Q: What is the target, and where is its site?

A: It is a GAF domain-containing protein from Paraglaciecola, possibly just one domain of it. The site spans helices, strands and loops, mixing hydrophobic and polar side chains. Structures and binding effects here are all computed estimates, which only experiments could confirm.

Q: The target sequence is: MLNKLNIDDFELYLFNPRNKTLAITAAFTEKQPILLDLLVIPDITLGEGLIGKAAKSLVAQSIEDLRLNSDVEQNKSYNLSAFIVPIVTDDKLIGVIYCASKMVAAFTLQLQKSLNTISSITAIKMEKIGQ

The starting design, a 71-residue minibinder, is: SPIIRETKRQMRPTNRKFDALIDKMKARGDSKKVKQLELGKDAYEDAVLFMALNEARAEAAAAGGEEDDDD

Predicted starting complex, target first:
């Protein structure tokens, strides 16, 4: 059944170039949506933590074991691996997709390719929203 | 594909919760937030569908079968 899927947390962030922050737009924990209107989630400054560093570098980051990473409290869950992919068009940051799993090394190269594809599709959709 | 149909069926309660939030932002007249939430919902659905297909492909390979299923 689908409870075997390895993406346990999924977060979408949108970049605001005026103040150089990332605001959470959608979040799924335990494969269920979080009602963001009931929570105050602070924006992430460019360069801050795993998500902010991926955004600043414009390079996807794969963390095979979060327990070995000194950037603590990624999301305060029992996640063990993560894949963070910046959403980029024409070398311009649009946002970040953050995925995490309760399994170590869950983001194989095949999954990374899929998530990179999703990032590209999301970038195109985001350009349409800006119009 | 029965995997895609089952995955979409299982996401329906989640999608209804997202749609309720989108409707709340529509009632506020916040069209920018509506578009952002629709984008987040679409990206999540794609990620879950891709993961479900990758898991099915891996299970088929482990069972000694290999199928060419890109969708």
């Amino acid at each position: 059944m689908l409870n075997k899927l390895n993406i346990d947390d999924f977060e979408l962030y949108l970049f605001n170039p005026r103040n150089k922050t990332l605001a959470i737009t959608a979040a799924f924990t335990e494969k269920q949506p979080i009602l963001l209107d009931l929570l105050v989630i602070p924006d992430i400054t460019l360069g801050e933590g795993l998500i902010g560093k991926a955004a600043k570098s414009l390079v996807a980051q794969s963390i095979e074991d979060l327990r070995l990473n000194s950037d603590v409290e990624q999301n305060k869950s029992y996640n063990l691996s993560a894949f963070i992919v910046p959403i980029v068009t024409d070398d311009k940051l649009i946002g970040v997709i953050y995925c995490a799993s309760k399994m170590v090394a869950a983001f194989t190269l095949q999954l990374q390719k899929s998530l990179n594809t999703i990032s590209s599709i999301t970038a195109i959709k985001m350009e349409k929203i800006g119009q | 594909s029965p995997i895609i149909r089952e995955t979409k069926r299982q996401m329906r309660p989640t999608n209804r919760k997202f749609d309720a939030l989108i409707d709340k932002m529509k009632a506020r007249g916040d069209s920018k937030k509506v578009k952002q939430l629709e984008l987040g919902k679409d990206a999540y659905e794609d990620a879950v569908l891709f993961m479900a297909l990758n898991e099915a492909r891996a299970e088929a390979a482990a069972a000694g079968g290999e199928e060419d299923d890109d969708d």

How does it sit on the target?

A: The prediction cannot place it reliably. It is the first baseline, meaning the best design so far, on which each new design is built. Substitutions always refer to the binder.

Q: What do p.Lys35Glu, p.Tyr44Arg and p.Ala47Arg do?

A: These helix 2 positions have no known contacts yet. The design is a poorer predicted binder. Its placement stays uncertain, so the effect of the new charges cannot be traced.

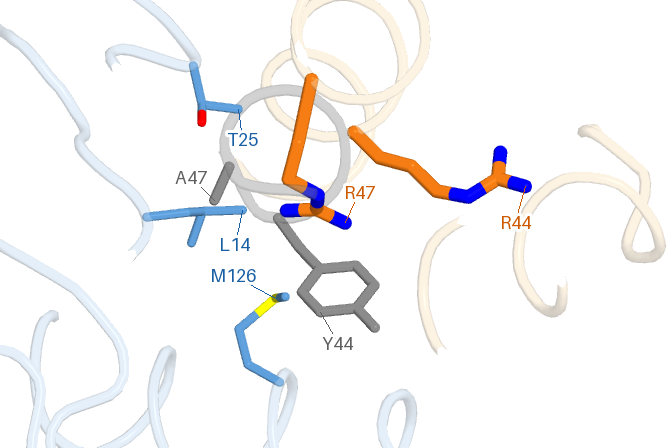
Substitutions p.Ala47Arg and p.Tyr44Arg with target Leu14, Thr25 and Met126, the old binder overlaid on the new pose; old side chains are gray, new ones orange and target residues blue. Only one of the repeated predictions is pictured each time, with dashes for its possible hydrogen bonds; the text goes by what most predictions agree on, which may be fewer bonds.

Q: And p.Asp42Phe with p.Ala43Ser?

A: Neither helix 2 residue has an established partner. Predicted affinity falls, and no dependable pose emerges to explain why.

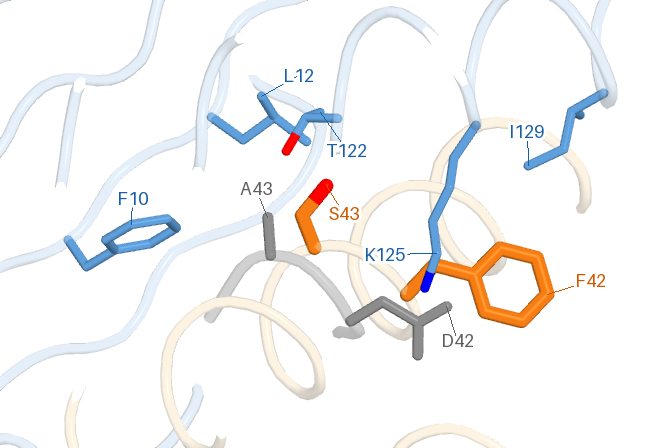
Substitutions p.Ala43Ser and p.Asp42Phe with target Phe10, Leu12, Thr122, Lys125 and Ile129.

Q: What about p.Glu6Pro, p.Lys33Arg and p.Leu39Gln?

A: Glu6 is in helix 1 and the others in helix 2, all without assigned contacts. The set is computed to be unfavorable. The binder remains unplaced; proline may disturb its helix.

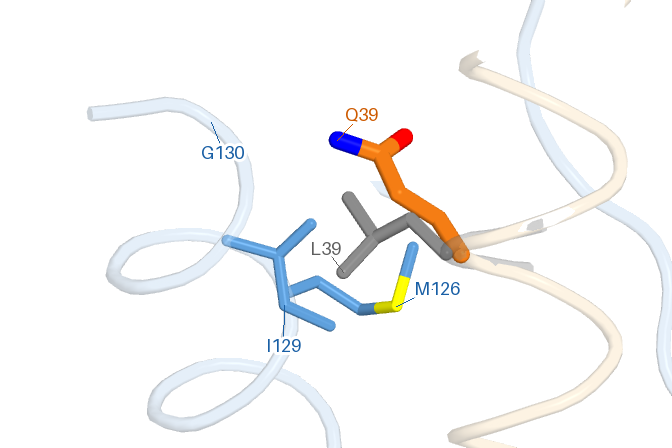
Substitution p.Leu39Gln with target Met126, Ile129 and Gly130, the old binder overlaid on the new pose.

Q: How do p.Ala27Arg, p.Ala43Ser and p.Met51Glu fare?

A: Ala27 lies in helix 1, Ala43 and Met51 in helix 2, again with unknown partners. Predicted affinity rises sharply, and this becomes the baseline. A clear pose appears: Ser43 rests against target Phe10 and hydrogen-bonds to target Thr122. Glu51 contacts target Leu5, Asn6, Ile7 and Leu111, hydrogen-bonding to the backbone of Asn6 and Ile7. Arg27 has no consistent partner. A carboxylate suits exposed backbone NH groups and may anchor the pose, though no substitution is isolated.

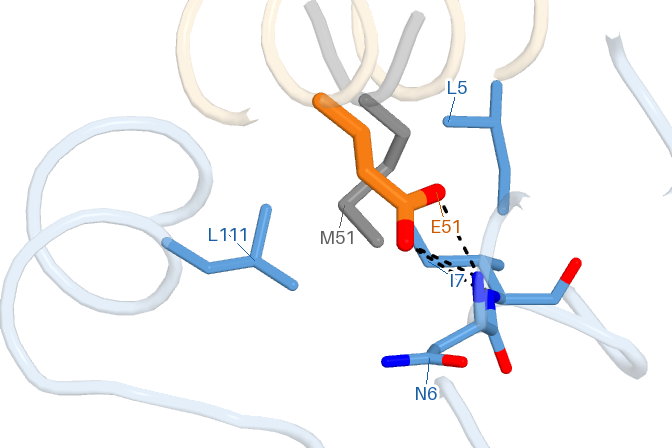
Substitution p.Met51Glu with target Leu5, Asn6, Ile7 and Leu111.

Q: What happens with p.Pro13Asp, p.Leu37Asp and p.Gly40Ile?

A: Pro13 makes no lasting contact, Leu37 grazes target Thr25 and Ala26, and Gly40 skims target Phe10, Leu12, Ala26 and Phe28. This is a much poorer predicted binder, and the pose becomes unreliable. Isoleucine may not fit where glycine lets the helix approach the target's strands.

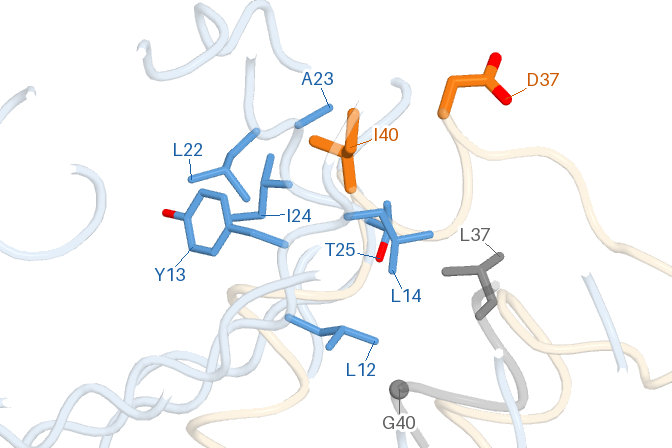
Substitutions p.Gly40Ile and p.Leu37Asp overlaid on the earlier pose, with target Leu12, Leu14 and Thr25.

Q: And p.Gln10Met, p.Lys17Tyr and p.Tyr44Asp?

A: Gln10 lies against target Met1 and Leu2, hydrogen-bonding to the latter's backbone. Lys17 hydrogen-bonds to target Gln32 and touches Pro33, while Tyr44 meets target Phe10 and Phe28. Predicted affinity falls steeply, leaving no trustworthy placement. Methionine cannot replace glutamine's hydrogen bond, and aspartate probably suits two aromatic rings badly.

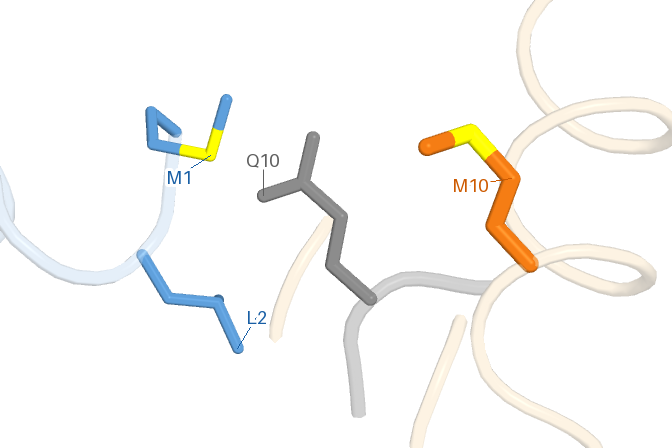
Substitution p.Gln10Met overlaid on the earlier pose, with target Met1 and Leu2.

Q: What do p.Lys35Asn, p.Leu37Ile and p.Asp42Gln bring?

A: Lys35 leans on target Ile129, Leu37 brushes target Thr25 and Ala26, and Asp42 forms a salt bridge with target Lys125. The combination is computed to be strongly unfavorable. Asn35 keeps its contact, Ile37 grazes only Thr25, and Gln42 hydrogen-bonds to Lys125, whose salt bridge passes to binder Asp46. These modest shifts do not explain so large a loss.

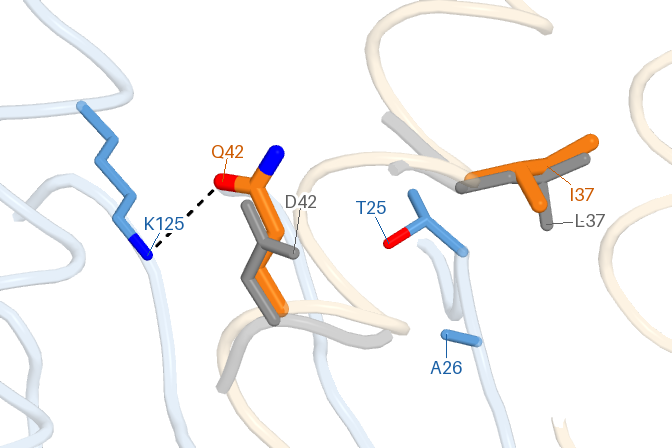
Substitutions p.Asp42Gln and p.Leu37Ile with target Thr25, Ala26 and Lys125.

Q: What about p.Lys17Ala, p.Leu37Met and p.Lys41Gly?

A: Lys17 engages target Gln32 and Pro33, Leu37 just reaches target Thr25 and Ala26, and Lys41 grazes target Phe28. The result is a far poorer predicted binder with no settled pose. Alanine lacks lysine's reach and hydrogen bond, and glycine may loosen helix 2.

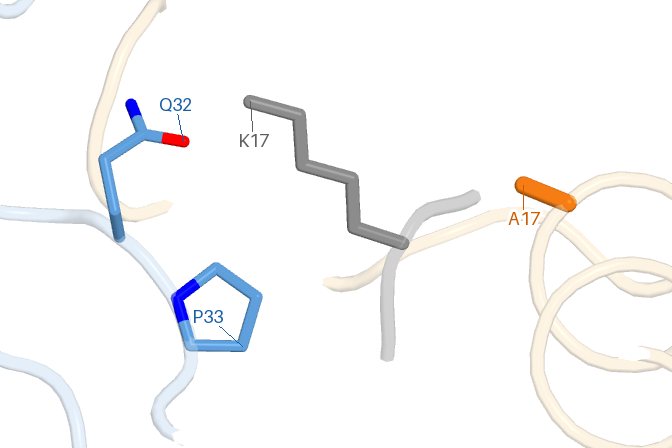
Substitution p.Lys17Ala overlaid on the earlier pose, with target Gln32 and Pro33.

Q: How do p.Gln10Lys and p.Phe18Leu compare?

A: Gln10 holds target Met1 and Leu2, and Phe18 sits against target Phe28 and Pro33. Predicted affinity falls. Lys10 touches only Leu2 and loses the backbone hydrogen bond, plausibly because lysine cannot accept one. Leu18 keeps both partners, though with a smaller side chain. Binder Thr14 gains a hydrogen bond to the backbone of target Lys31.

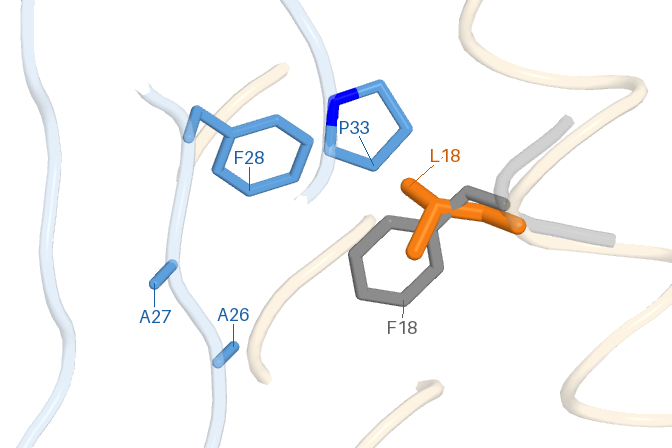
Substitution p.Phe18Leu with target Ala26, Ala27, Phe28 and Pro33.

Q: And p.Phe50Met, p.Glu51Ser and p.Ala52Gly?

A: Phe50 covers target Ser114 and Ile118, Glu51 grips the target loop from Leu5 to Ile7, and Ala52 brushes target Leu5. Together they are computed to be highly unfavorable. Met50 and Gly52 keep their partners, but Ser51 touches only Ile7, without the backbone hydrogen bonds. Binder Met11 also leaves target Leu2. Serine, short and uncharged, probably cannot hold the loop.

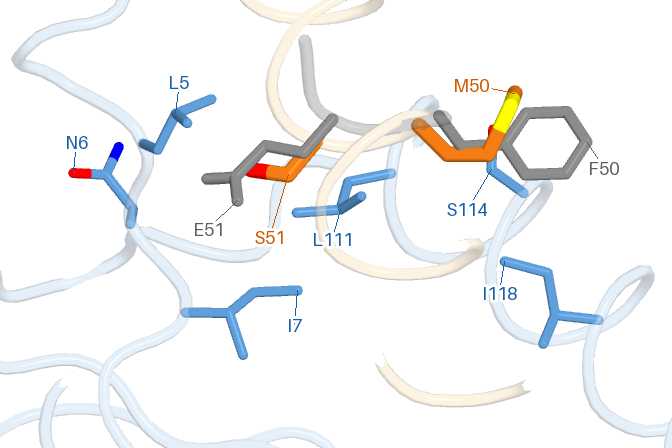
Substitutions p.Glu51Ser and p.Phe50Met with target Leu5, Asn6, Ile7, Leu111, Ser114 and Ile118.

Q: What follows from p.Leu21Gly, p.Ala52Glu and p.Glu55Pro?

A: Leu21 nestles against target Leu35, while Ala52 and Glu55 only skim target Leu5. Predicted affinity falls a long way, and the binder cannot be placed with confidence. Glycine removes a hydrophobic side chain, and both glycine and proline may destabilize the helices.

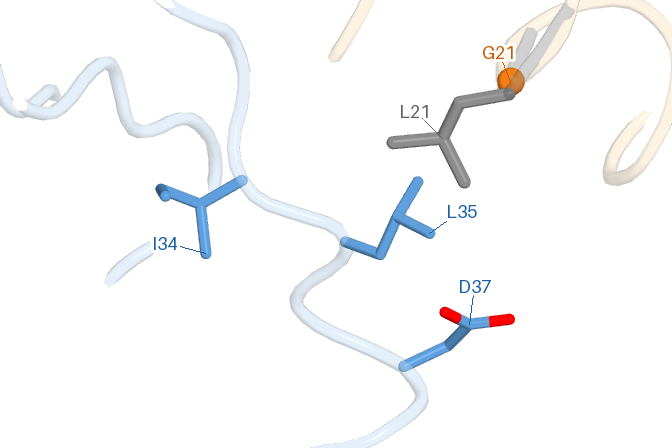
Substitution p.Leu21Gly overlaid on the earlier pose, with target Ile34, Leu35 and Asp37.

Q: What about p.Gln10Glu, p.Gln36Asp and p.Glu51Asp?

A: Gln10 meets target Met1 and Leu2, Gln36 rests on target Leu14 and Thr25, and Glu51 holds target Leu5 to Ile7 plus Leu111. This is a better predicted binder and the new baseline. Glu10 hydrogen-bonds to the backbone of both Met1 and Leu2, and Asp36 keeps its partners. Asp51 gives up Leu111 but keeps the backbone bonds and adds another hydrogen bond to Asn6. Binder Ala52 and Glu55 settle against target Leu5, and binder Thr14 bonds to target Lys31's backbone. The added hydrogen bonds may account for the gain.

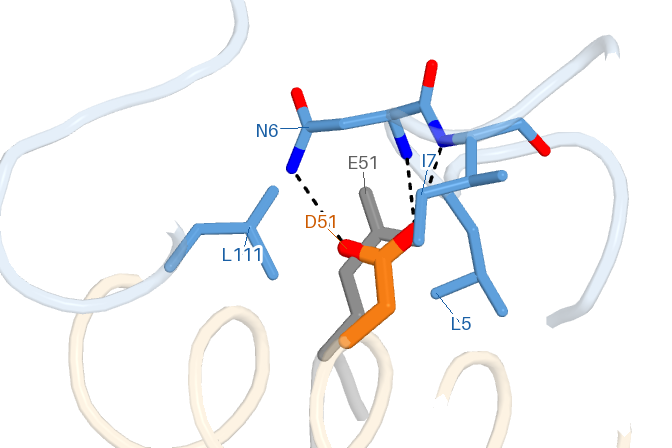
Substitution p.Glu51Asp with target Leu5, Asn6, Ile7 and Leu111.

Q: What do p.Asn15His and p.Asp51Glu do?

A: Asn15 has no regular target partner, and Asp51 binds target Leu5 to Ile7. Predicted affinity is essentially unchanged, so the baseline stays. His15 also finds no partner. Glu51 keeps the backbone bonds and regains Leu111, while the extra bond to Asn6 goes, as do binder Ala52's contact with Leu5 and Glu55's bond to Asn6. Either acid seems to serve, suggesting the previous gain owed more to position 10 or 36.

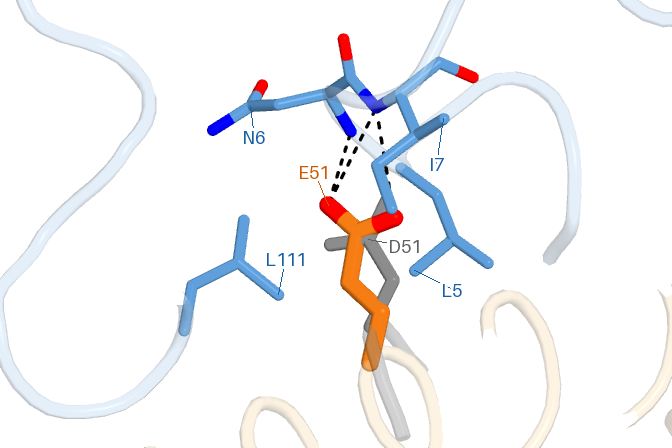
Substitution p.Asp51Glu with target Leu5, Asn6, Ile7 and Leu111.

Q: And p.Phe18Leu with p.Arg28Ile?

A: Phe18 lies on target Phe28 and Pro33, and binder Arg28 pairs with target Asp37. The design is a much poorer predicted binder, lacking a reliable pose. Leu18 retained its contacts earlier, so losing the salt bridge may add to the cost, although both Leu18 designs fare poorly.

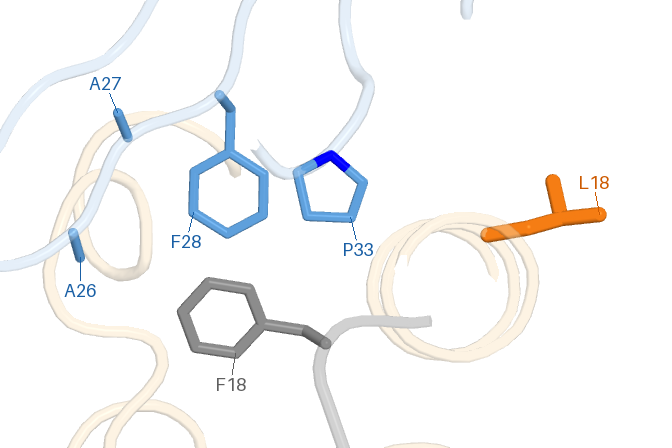
Substitution p.Phe18Leu overlaid on the earlier pose, with target Ala26, Ala27, Phe28 and Pro33.

Q: How about p.Asp36Tyr, p.Asp42Phe and p.Ala47Leu?

A: Asp36 touches target Leu14 and Thr25, Asp42 pairs with target Lys125, and Ala47 abuts target Phe10. Predicted affinity falls heavily, and the placement turns uncertain. Three side chains grow at once, so crowding is plausible, but the cause cannot be singled out.

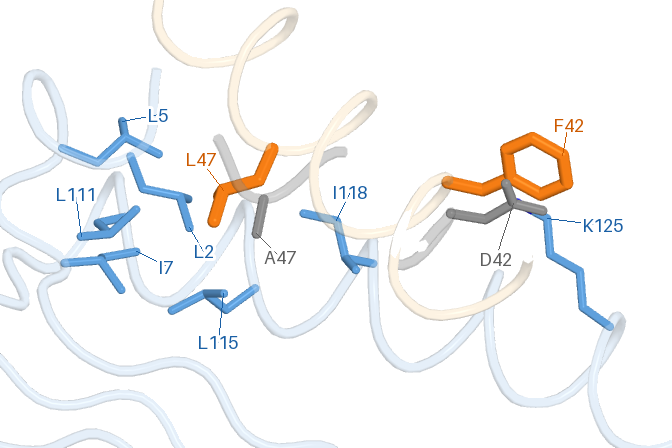
Substitutions p.Ala47Leu and p.Asp42Phe with target Leu5, Ile7, Leu115, Ile118 and Lys125.

Q: What happens with p.Glu10Met, p.Ala47Phe and p.Asn54Leu?

A: Glu10 bonds to the backbone of target Met1 and Leu2, Ala47 meets target Phe10, and Asn54 touches target Gln110 and hydrogen-bonds to Ser114. The set is computed to be very unfavorable, with no credible pose. Two hydrogen-bonding side chains are lost, and phenylalanine may overfill alanine's space.

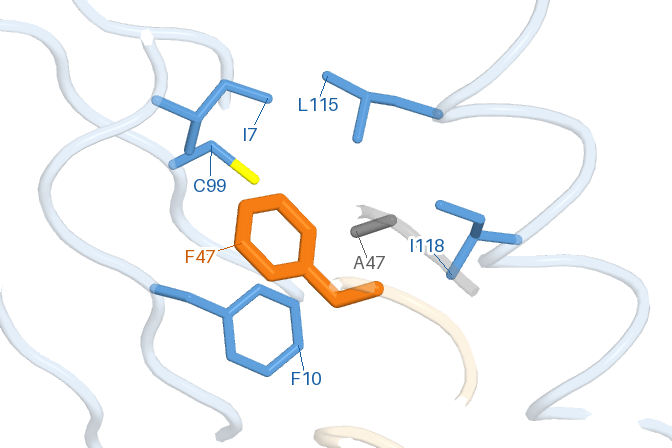
Substitution p.Ala47Phe with target Ile7, Phe10, Cys99, Leu115 and Ile118.

Q: And p.Glu6Val, p.Gly40Tyr and p.Tyr44Lys?

A: Glu6 rests on target Met1, Gly40 skims the target's strands, and Tyr44 lies against target Phe10 and Phe28. This is a far poorer predicted binder, without a well-defined position. As before, bulk at 40 and a charge replacing the ring at 44 probably fit this hydrophobic surface badly.

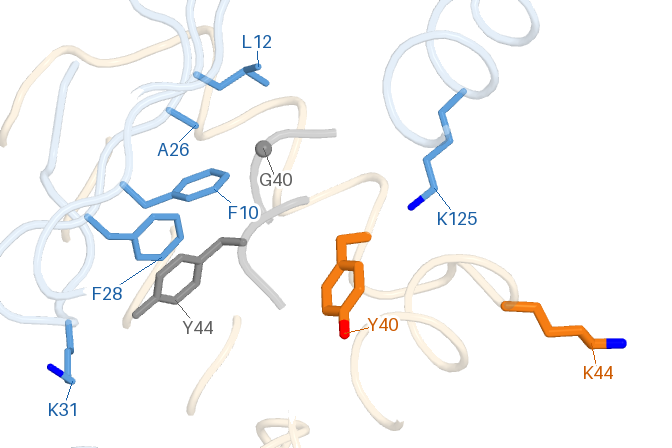
Substitutions p.Gly40Tyr and p.Tyr44Lys overlaid on the earlier pose, with target Phe10, Leu12, Ala26 and Phe28.

Q: What do p.Met25Ala and p.Asp36Tyr give?

A: Binder Met25 touches target Asp37, and Asp36 sits on target Leu14 and Thr25. Predicted affinity rises, making this the baseline. Ala25 has no stable contact, while Tyr36 keeps both partners and reaches target Ile129, as does binder Leu39. Binder Lys33 gains a salt bridge with target Asp37, and Asp42 loses its bridge to target Lys125. The ring likely covers these nonpolar side chains better, and the earlier Tyr36 design probably suffered from its other substitutions.

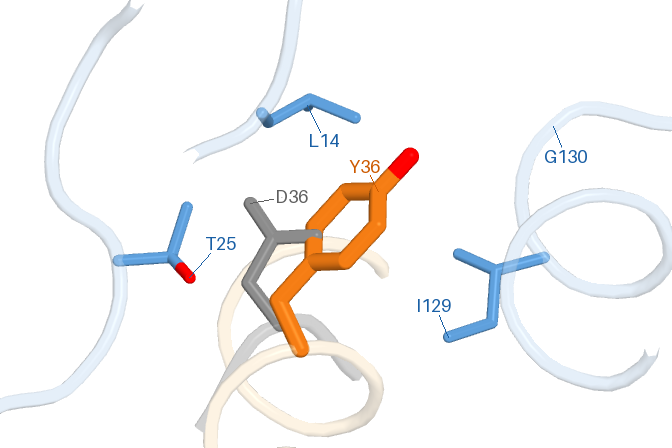
Substitution p.Asp36Tyr with target Leu14, Thr25, Ile129 and Gly130.

Q: What about p.Ile4Val, p.Ala47Leu and p.Asp51Glu?

A: Ile4 has no steady partner, Ala47 touches target Phe10, and Asp51 holds target Leu5 to Ile7, now with Leu111. The design is computed to be strongly unfavorable. Val4 stays unengaged, and Leu47 contacts target Leu5, Phe10, Ser114, Leu115 and Ile118. However, Glu51 loses the loop's backbone, bonding to target Ser114 instead, and binder Glu6 and Glu10 leave target Met1. Since Glu51 was tolerated earlier, leucine probably displaces the target's N-terminal segment, outweighing its added packing.

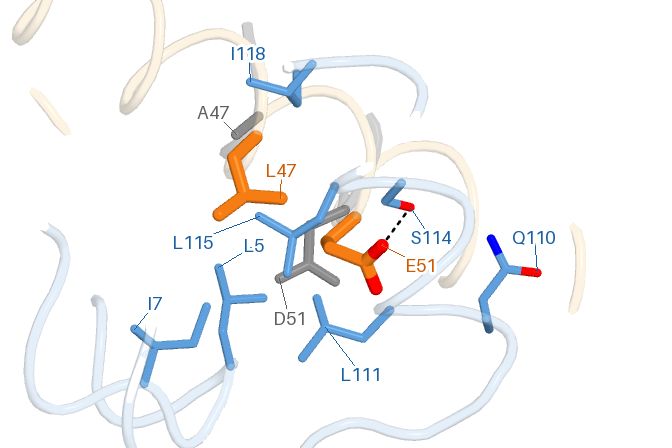
Substitutions p.Asp51Glu and p.Ala47Leu with target Leu5, Ile7, Ser114, Leu115 and Ile118, the old binder overlaid on the new pose.

Q: Which design is best overall?

A: The baseline carrying p.Gln10Glu, p.Met25Ala, p.Ala27Arg, p.Gln36Tyr, p.Ala43Ser and p.Met51Asp. It is a far better predicted binder than the start, with a confidently modelled interface. Its sequence is: SPIIRETKREMRPTNRKFDALIDKAKRRGDSKKVKYLELGKDSYEDAVLFDALNEARAEAAAAGGEEDDDD

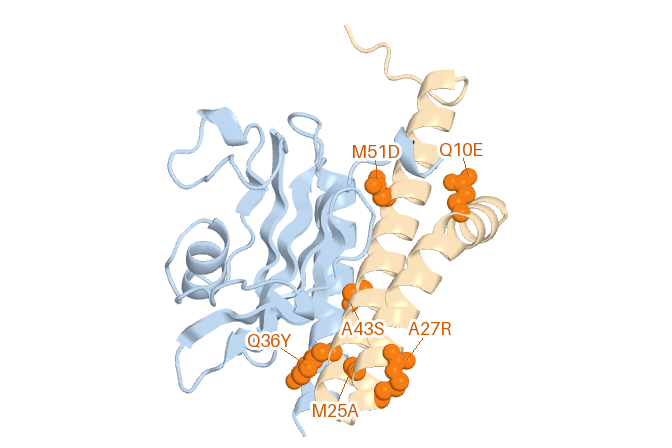
The final complex, with the target pale blue, the binder pale orange and side chains that differ from the start as orange spheres.

Q: What does this target want from a binder?

A: The predictions favor acids that hydrogen-bond to the target's N-terminal backbone: glutamate at binder position 10, and aspartate or glutamate at 51. They favor hydrophobic cover from binder Phe18, Leu21, Tyr36, Leu39, Tyr44 and Phe50, especially over target Phe10, Phe28 and Ile129. Polar partners complete the interface: binder Lys17 with target Gln32, Ser43 with target Thr122, Asn54 with target Ser114, and Arg28 and Lys33 with target Asp37.

Because substitutions came in groups, each preference is an inference. The predictions favor keeping binder Gly40 and Ala47 small, even when a larger residue adds contacts, and they weigh against a charge at 44, losing the hydrogen-bond acceptor at 10 or the acid at 51, and new glycines or prolines within the helices.